Designing a nanobody against ribosomal protein bS20

A helical surface that mixes nonpolar patches with long, positively charged side chains poses two problems at once: a binder must cover the patches closely without leaving nearby charges buried and unpaired. Such was the site on the small ribosomal subunit protein bS20 from the Patescibacteria group. Every structure and binding effect described here was inferred by computation, and none was observed.

Target sequence: MPITKSAKKALRQNKRRRQRNLRQLNAMREIIKKIRKLVDENKKAAEGEPRQGREEALKLLPQAYKVIDKTAKIGVIKRNNAARKKSRLTKLISRGSSETAPKQS

Starting nanobody (VHH) sequence: QVQLVESGGGLVQPGGSLRLSCAASGSISTFDNMGWYRQAPGEQRESVASMTSDLDADYADSVKGRFTISRDNAKNTVALQMNSLKPEDTAVYYCHAFRVRGGKLDRYWGQGTQVTVSS

In silico complex, binder last:
């Protein structure tokens, strides 16, 4: 059976949509990864060394929010998932650690 | 424009307690994080305690078990209960809050309140 013009158009549109979605997902993953790395560098700083990773991560937080919200807007993740990711990043930066449990004093 | 005003600082002996309070001029329910920083002379400002909008608290290792952060959305206040105070806790304590709206980071600082723990 020959493929109709409508079926061919749908196949091209689906491919472009998948590529866009993958690019957006990767952008979100990369900004989250960068923030985690900065926080980990802050935590691992030896006594007496500069601990600037948290402040650098805070500077990236607005961009991370925008990327996460766009990822939800185009339907790659759900809105509740986006809210959880933003809250987790904020908590991560506030603690200065990538771990969820604090160390004993 | 939100304003943060700290109170409750003072001079206390080692082992003593103080309760810091921070009053906000606007609703604190809109902030993604509120908390306390401190800065001793010649040192960098450091995070002491913070609380997310989901009421998750986090503490610096040096104050864990001694300090407790609390948040009262109805009164628009954030408090820091400081117990078993040590001379090393001597610093100016700053109320801090931030939120992200429309991809913009809004950060707010109080003027600071002095805490002195002297032997």
């Amino acid at each position: 059976m020959p493929i109709t013009k409508s079926a061919k158009k749908a196949l091209r549109q689906n491919k472009r949509r998948r590529q866009r979605n993958l690019r957006q997902l990767n952008a979100m993953r990369e900004i989250i990864k960068k923030i985690r790395k900065l926080v980990d560098e802050n935590k691992k700083a030896a006594e007496g060394e500069p601990r600037q990773g948290r402040e650098e991560a805070l500077k990236l937080l607005p961009q991370a929010y925008k990327v996460i919200d766009k990822t939800a807007k185009i339907g790659v993740i759900k809105r509740n998932n986006a809210a959880r990711k933003k809250s987790r990043l904020t908590k991560l930066i506030s603690r200065g650690s990538s771990e969820t449990a604090p160390k004993q004093s | 424009q939100v304003q943060l005003v700290e109170s409750g600082g003072g001079l206390v002996q080692p082992g003593g307690s103080l309760r810091l309070s921070c009053a906000a001029s606007g609703s604190i329910s809109t902030f993604d994080n509120m908390g306390w920083y401190r800065q001793a002379p010649g040192e960098q400002r450091e995070s002491v305690a913070s609380m997310t909008s989901d009421l998750d608290a986090d503490y610096a290792d040096s104050v864990k078990g001694r300090f407790t952060i609390s948040r009262d959305n109805a009164k628009n206040t954030v408090a820091l209960q400081m117990n078993s105070l040590k001379p090393e806790d001597t610093a100016v304590y700053y109320c801090h809050a931030f939120r992200v709206r429309g991809g913009k980071l809004d950060r707010y600082w109080g003027q600071g309140t002095q805490v002195t723990v002297s032997s």

Residues are numbered sequentially along each chain, without an antibody numbering scheme. In the starting model, the binder's third variable loop (CDR3) lay against the target's Leu58, Leu61, Pro62 and Tyr65, while CDR1 reached the target's Thr90 and CDR2 its Arg95. Each trial edited the best binder so far, called the parent.

Trial 1. Threonine 30 was changed to isoleucine, aspartate 32 to asparagine and arginine 107 to glutamate. For these edits, predicted binding held about steady. The pose shifted, and the charge reversal in CDR3 exchanged a salt bridge to the target's Glu55 for one to its Arg54. In CDR1, residue 32 moved from the target's Thr90 to Tyr65, and residue 30 still made no lasting contact. The parent was kept.

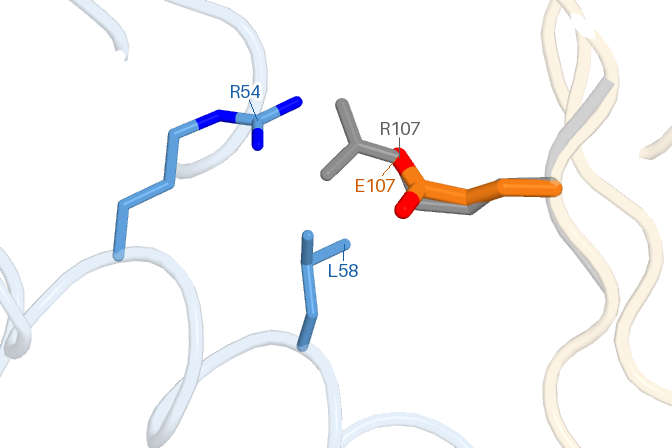
Arginine 107 to glutamate near the target's Arg54 and Leu58, with the old binder laid onto the new pose; close-ups show old side chains in gray, new ones in orange and target residues in blue. These views use one predicted model apiece and draw its polar contacts as dashes; the discussion ignores those that don't recur across predictions.

Trial 2. Aspartate 32 became threonine, aspartate 56 phenylalanine and arginine 107 tyrosine. The variant was predicted to associate less readily than the parent. It had no reliable pose, so new contacts could not be assigned. Removing the salt bridge to the target's Glu55 may have contributed, but the edits could not be separated.

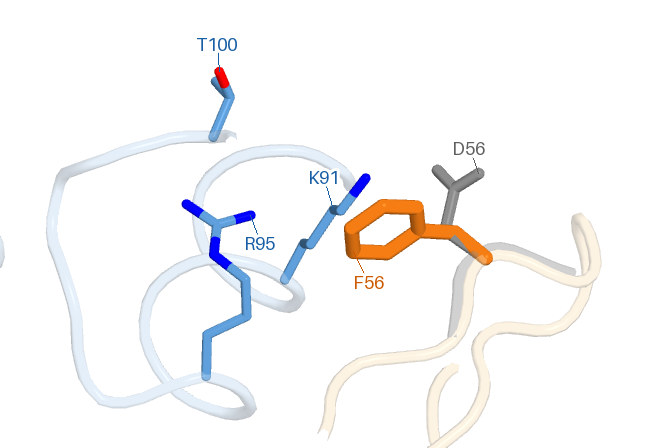
Aspartate 56 to phenylalanine, overlaid on the parent's pose near the target's Lys91, Arg95 and Thr100.

Trial 3. Changing glycine 103 to valine and leucine 105 to glutamine, both in CDR3, counted as a loss for predicted binding. The binder's Leu105 had rested on the target's Pro62, whose hydrocarbon ring offers little to a polar amide. That mismatch was a plausible cause, although no dependable pose emerged to confirm it.

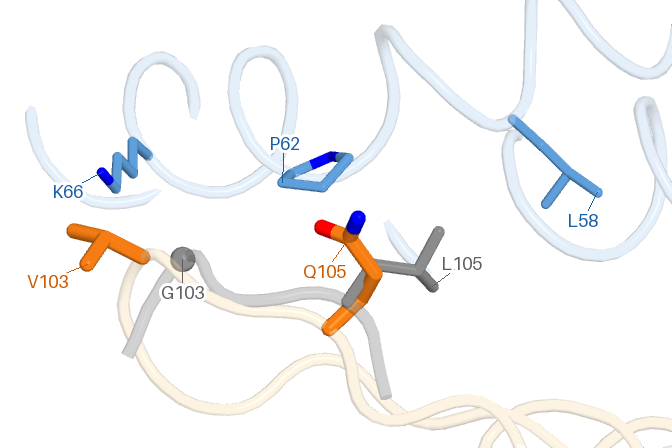
Leucine 105 to glutamine and glycine 103 to valine, overlaid on the parent's pose near the target's Leu58, Pro62 and Lys66.

Trial 4. Bearing only glycine 103 to isoleucine, the binder was expected to bind with roughly unchanged strength, and the parent stayed. Like glycine, isoleucine merely grazed the target's Pro62. The pose shifted, with the binder's Leu105 leaving Pro62 and its Asp32 gaining the target's Tyr65. Tolerance of a branched residue here cast further suspicion on Gln105 in trial 3.

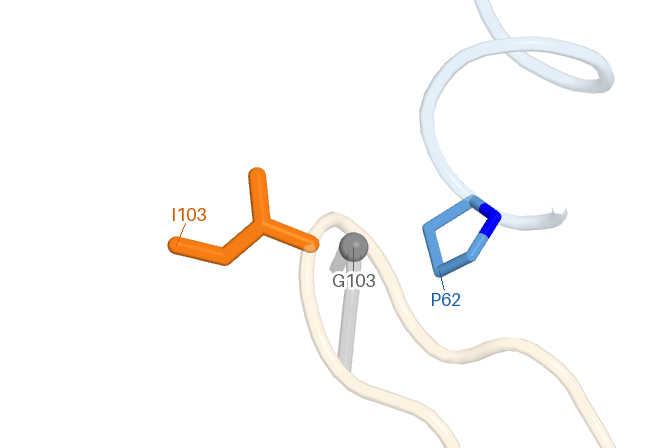
Glycine 103 to isoleucine beside the target's Pro62, with the old binder laid onto the new pose.

Trial 5. Aspartate 32 went to asparagine, asparagine 33 to leucine and arginine 107 to glutamine. Modeling suggested that the binder about retained its affinity. In a different pose, its Asn32 lay on the target's Tyr65, and its Leu33 took over Thr90, where Asn33 had only brushed Ser94. Uncharged Gln107 gave up the salt bridge, so gains and losses may have canceled. The edits were dropped.

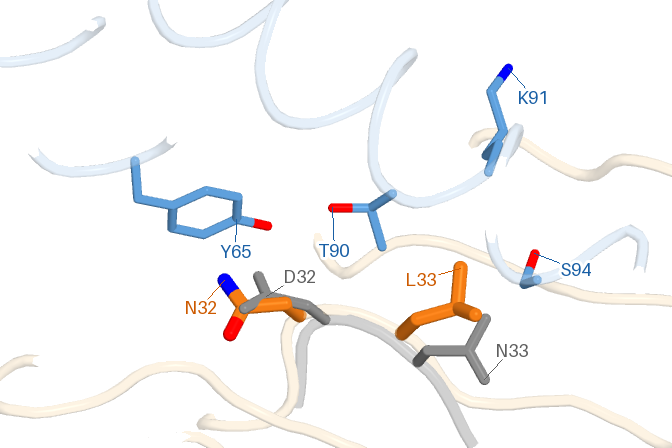
Asparagine 33 to leucine and aspartate 32 to asparagine, with the target's Tyr65, Thr90, Lys91 and Ser94.

Trial 6. For aspartate 32 to lysine with lysine 104 to methionine, computed binding stayed about level. In a shifted pose, the binder's Lys32 only skimmed the target's Tyr65 and Thr90, and the formerly idle position 104 skimmed Pro62. Such glancing contacts apparently added little, and neither edit was kept.

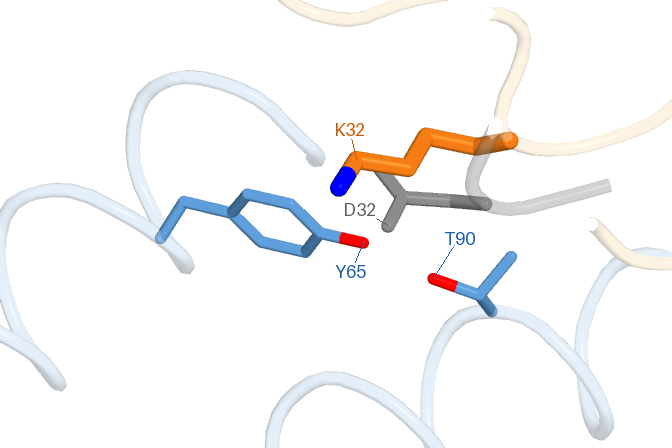
Aspartate 32 to lysine, with the target's Tyr65 and Thr90.

Trial 7. With leucine 105 to phenylalanine and arginine 107 to leucine, the variant was predicted to associate less readily. No trustworthy pose was found. A rigid ring may have fitted the target's Pro62 less well than leucine, and Leu107 could not form a salt bridge, but neither effect was isolated.

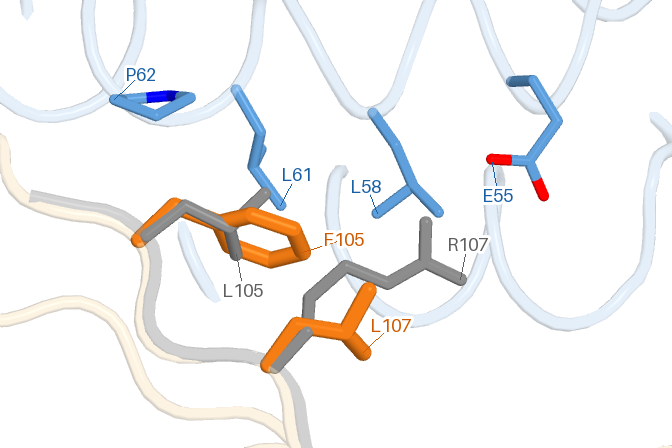
Leucine 105 to phenylalanine and arginine 107 to leucine, overlaid on the parent's pose near the target's Glu55, Leu58, Leu61 and Pro62.

Trial 8. Aspartate 54 to tyrosine, phenylalanine 98 to valine and arginine 107 to glycine together set predicted binding back. The binder's Asp54 had made no lasting contact, but its Phe98 had covered the target's Leu58 and its Arg107 had paired with Glu55. Shrinking both may have removed too much, though the variant's pose was too uncertain to tell.

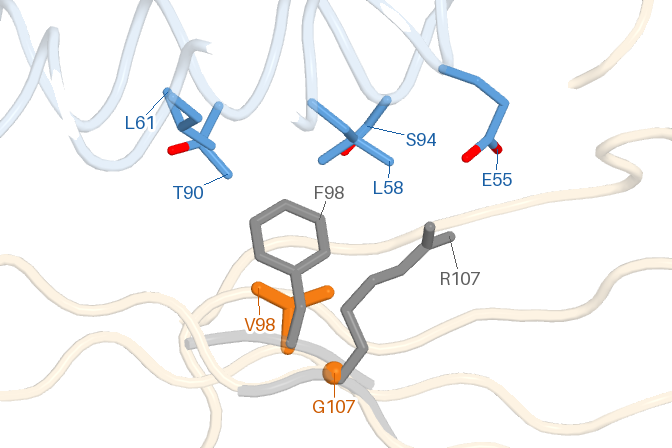
Phenylalanine 98 to valine and arginine 107 to glycine, overlaid on the parent's pose near the target's Glu55, Leu58, Leu61, Thr90 and Ser94.

Trial 9. Bearing asparagine 33 to leucine, aspartate 106 to serine and arginine 107 to glutamate, the binder was predicted to bind more strongly, and it became the parent. The pose shifted, and its Leu33 nestled against the target's Thr90, Lys91 and Ser94, where threonine's methyl group and lysine's hydrocarbon stem suit a nonpolar partner. The binder's Glu107 paired with the target's Arg54, its Ser106 made no lasting contact, and its framework Tyr37 and Gln44 gained the target's Ser94 and Ser97, respectively. Leu33 and Glu107 had each appeared in a neutral variant, so their combination may have mattered.

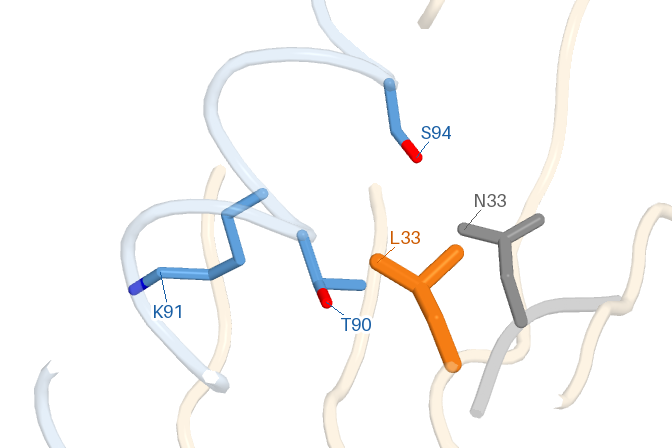
Asparagine 33 to leucine, with the target's Thr90, Lys91 and Ser94.

Trial 10. Modeling suggested that, upon changing threonine 52 to proline and aspartate 56 to serine in CDR2, the binder gained affinity. Proline lay on the target's Ser87 and Lys91, as threonine had. Serine replaced the parent's salt bridge to Lys91 with side-chain and backbone hydrogen bonds, and the binder's Asp54 and Asp32 gained hydrogen bonds to the target's Ser87 and Tyr65, respectively. Proline may have braced the loop in a suitable shape, though the credit could not be divided. Both edits were carried forward.

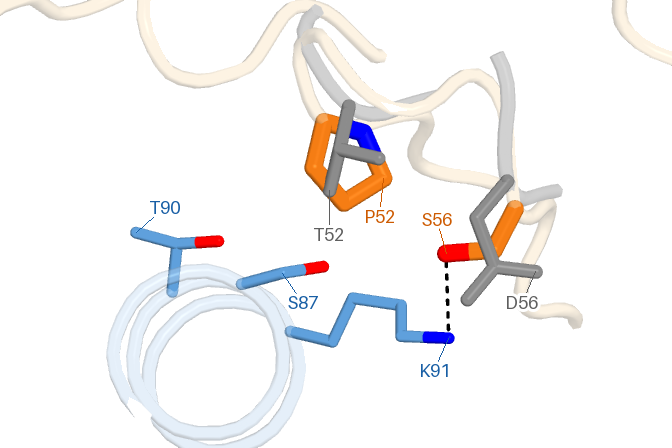
Threonine 52 to proline and aspartate 56 to serine, with the target's Ser87, Thr90 and Lys91.

Trial 11. For serine 50 to aspartate with histidine 96 to arginine, predicted binding was far lower, and no reliable pose remained. The binder's His96 had hydrogen-bonded to the target's Arg54, which would probably repel another arginine. Its Ser50 had lightly touched the target's Lys91 and Ser94, where a carboxylate might have been costly to bury.

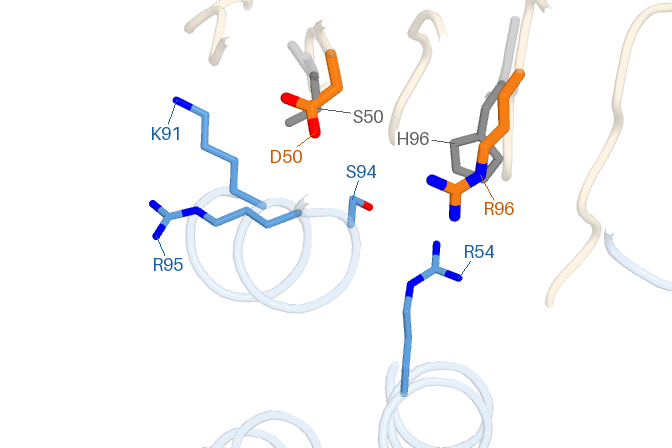
Histidine 96 to arginine and serine 50 to aspartate, with the target's Arg54, Lys91, Ser94 and Arg95.

Trial 12. The variant with aspartate 54 to glutamate and glutamate 107 to aspartate was predicted to associate far less readily. Both edits preserved charge but altered reach by one methylene group. This may have disrupted the hydrogen bond to the target's Ser87 or the salt bridge to its Arg54, but no credible pose showed which.

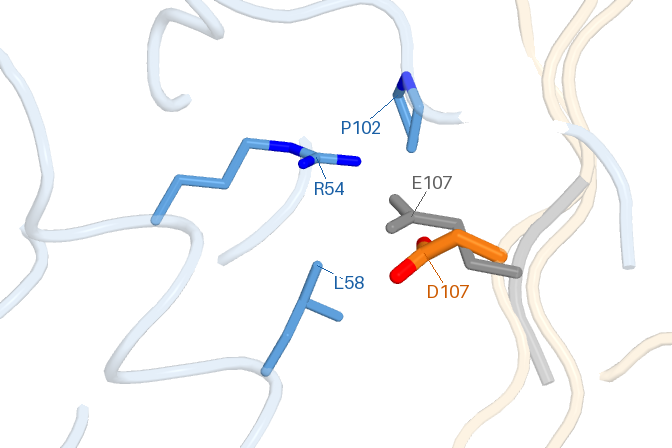
Glutamate 107 to aspartate, overlaid on the parent's pose near the target's Arg54, Leu58 and Pro102.

Trial 13. Phenylalanine 98 to isoleucine, made alone in CDR3, was a large win for predicted binding and gave the new parent. Phenylalanine had pressed on the target's Leu58, Leu61 and Thr90, whereas isoleucine touched these and Ser94 only lightly. The binder's Leu105 gained the target's Leu61, while its Asp32 lost the hydrogen bond to Tyr65. The smaller side chain may have let the surfaces settle together, but the contacts alone did not explain so large a gain.

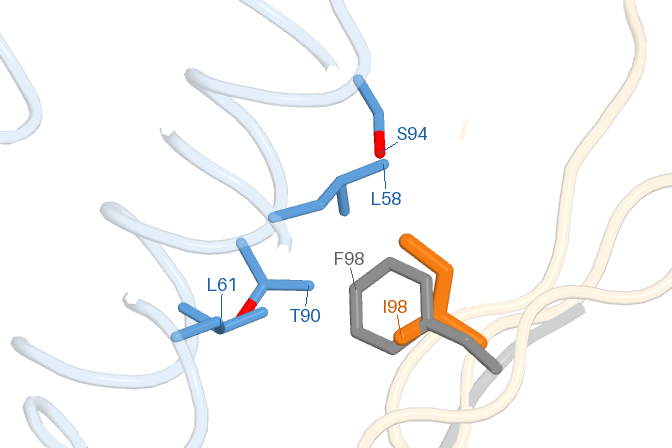
Phenylalanine 98 to isoleucine, with the target's Leu58, Leu61, Thr90 and Ser94.

Trial 14. Bearing aspartate 54 to valine, the binder was expected to bind about as strongly, and the parent was retained. Valine traded the hydrogen bond to the target's Ser87 for packing on Ala83. The binder's Leu55 gained the target's Arg84, Ser87 and Arg88, while its Ser56 lost hydrogen bonds. Nonpolar contact seemed to offset the polar losses.

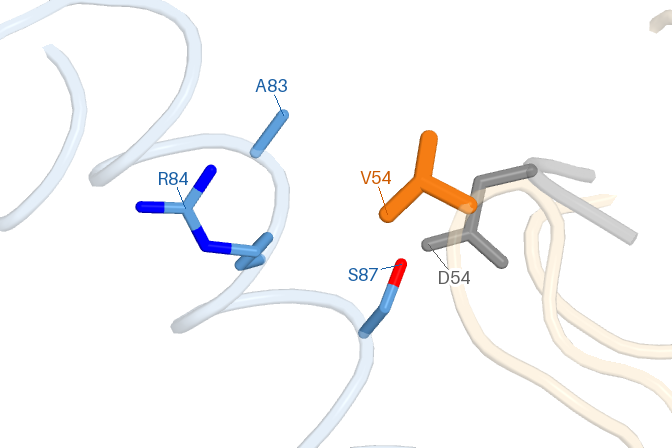
Aspartate 54 to valine, with the target's Ala83, Arg84 and Ser87.

Trial 15. Modeling suggested that, upon changing proline 52 to glutamate, the binder lost much of its affinity. Glutamate still lay against the target's Ser87 and Lys91, but formed no salt bridge. The binder's Asp54 lost its hydrogen bond, and its framework Arg45 and Ser47 lost contacts with the target's Pro102 and Ser94, respectively. Since threonine had also served here, the position appeared to favor a compact, uncharged residue.

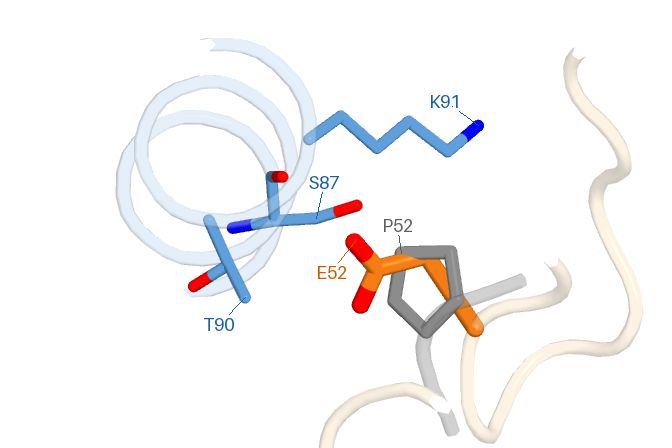
Proline 52 to glutamate, with the target's Ser87, Thr90 and Lys91.

Trial 16. For threonine 30 to arginine, leucine 33 to asparagine and isoleucine 98 to phenylalanine, computed binding was lower. Residue 30 again made no lasting contact. The binder's Asn33 kept the target's Thr90 and hydrogen-bonded to Ser94, but no longer covered Lys91. With Phe98 restored, the binder's Leu105 lost the target's Leu61, mirroring trial 13. The two reversions probably accounted for the decline, in unknown shares.

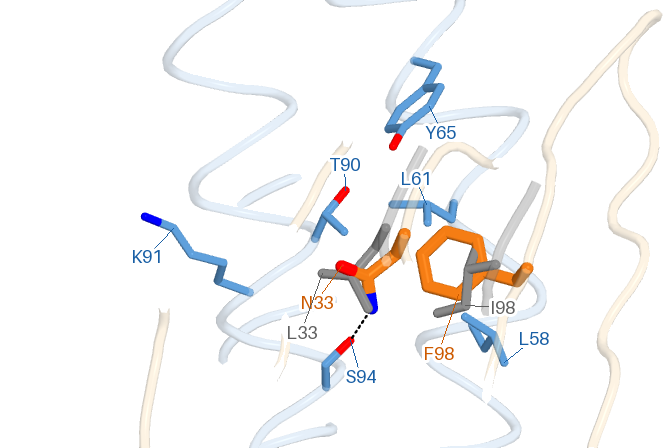
Isoleucine 98 to phenylalanine and leucine 33 to asparagine, with the target's Leu58, Leu61, Tyr65, Thr90, Lys91 and Ser94.

Trial 17. The aspartate 58 to glutamate variant was predicted to associate about as readily as the parent, which was kept. Either acid in this CDR2 position lay on the target's Lys91 and paired with Arg95, whose flexibility presumably absorbed the extra length. Elsewhere, the binder's Glu107 came near the target's like-charged Glu55.

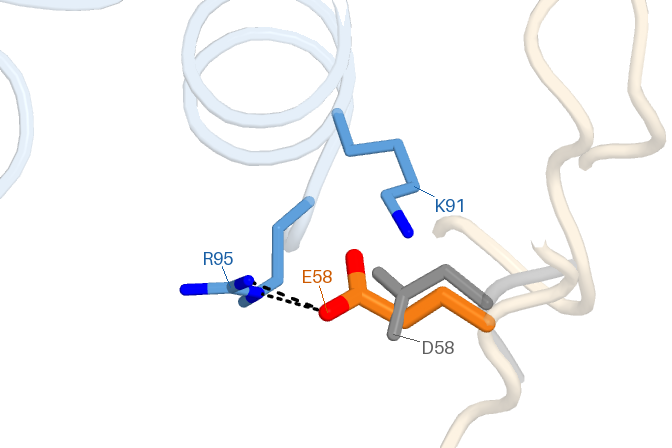
Aspartate 58 to glutamate, with the target's Lys91 and Arg95.

Trial 18. Aspartate 54 to phenylalanine was about neutral for predicted binding and was not adopted. The ring rested on the target's Ala83, and the backbone now hydrogen-bonded to Ser87. As with valine, the binder's Leu55 gained packing while its Ser56 lost hydrogen bonds. This tolerance suggested that the edits at position 107 or 98 had mattered more in trials 8 and 12, without proving it.

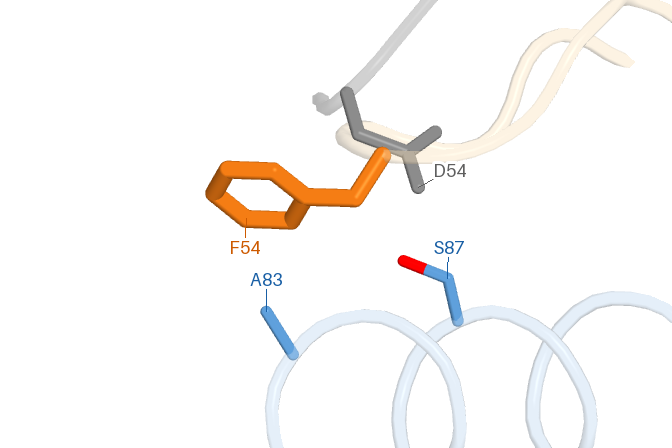
Aspartate 54 to phenylalanine, with the target's Ala83 and Ser87.

Trial 19. Bearing leucine 33 to alanine, the binder was predicted to bind far less strongly. Alanine scarcely reached the target's Thr90 and left Lys91 and Ser94 uncovered. The binder's Tyr37, Ser47 and Leu105 also lost contacts, suggesting that leucine's bulk helped seat the whole interface.

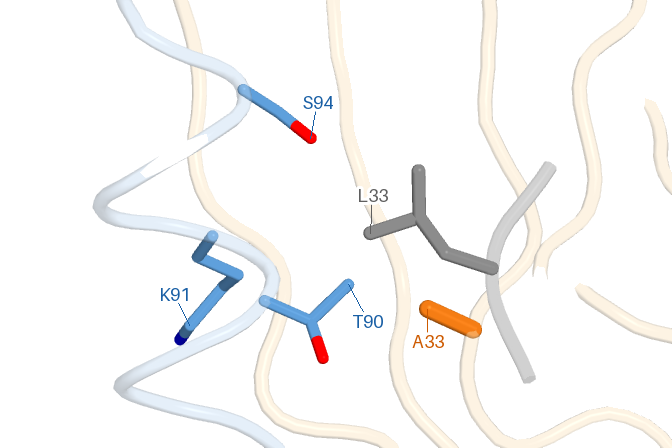
Leucine 33 to alanine, with the target's Thr90, Lys91 and Ser94.

The best design was that of trial 13, carrying Leu33, Pro52, Ser56, Ile98, Ser106 and Glu107. Its interface was modeled with confidence, and its predicted binding far exceeded that of the start.

Final sequence: QVQLVESGGGLVQPGGSLRLSCAASGSISTFDLMGWYRQAPGEQRESVASMPSDLSADYADSVKGRFTISRDNAKNTVALQMNSLKPEDTAVYYCHAIRVRGGKLSEYWGQGTQVTVSS

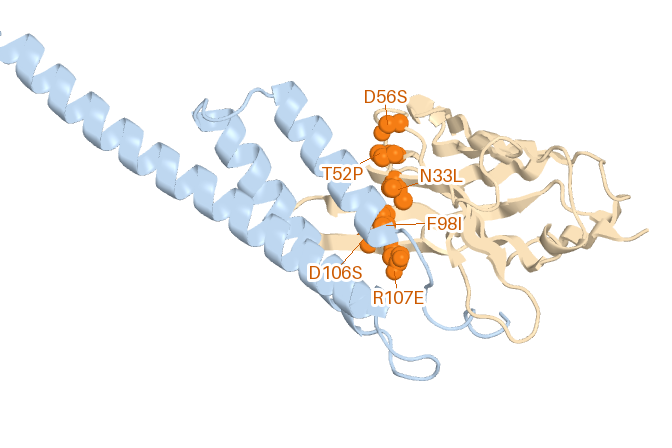
The final complex, with the target pale blue, the binder pale orange and side chains that differ from the start as orange spheres.

For this target, the predictions favored aliphatic side chains of moderate size on the helices: the binder's Leu33 on the target's Thr90, Lys91 and Ser94, and its Ile98, Val100 and Leu105 over the patch formed by the target's Leu58, Leu61, Pro62 and Tyr65. The basic residues were met by polar partners, with the binder's Glu107 and His96 at the target's Arg54, Ser56 at Lys91, and either acid in position 58 at Arg95. The binder's compact Pro52 lay against the target's Ser87 and Lys91. Its framework Tyr37, Gln44, Arg45, Ser47 and Trp109 held the target's tail region from Ser94 to Pro102, although none was tested by an edit. Binder positions 32, 54 and 103 offered some latitude.

The predictions argued most directly against alanine at binder position 33, glutamate at 52 and phenylalanine at 98. Combined edits also advised caution over arginine at 96, aspartate at 50 or 107, and glutamine or phenylalanine at 105. Negative charge alone was not enough on this basic surface: acids appeared useful where they could reach a partner, and the fit of the nonpolar side chains seemed to matter at least as much.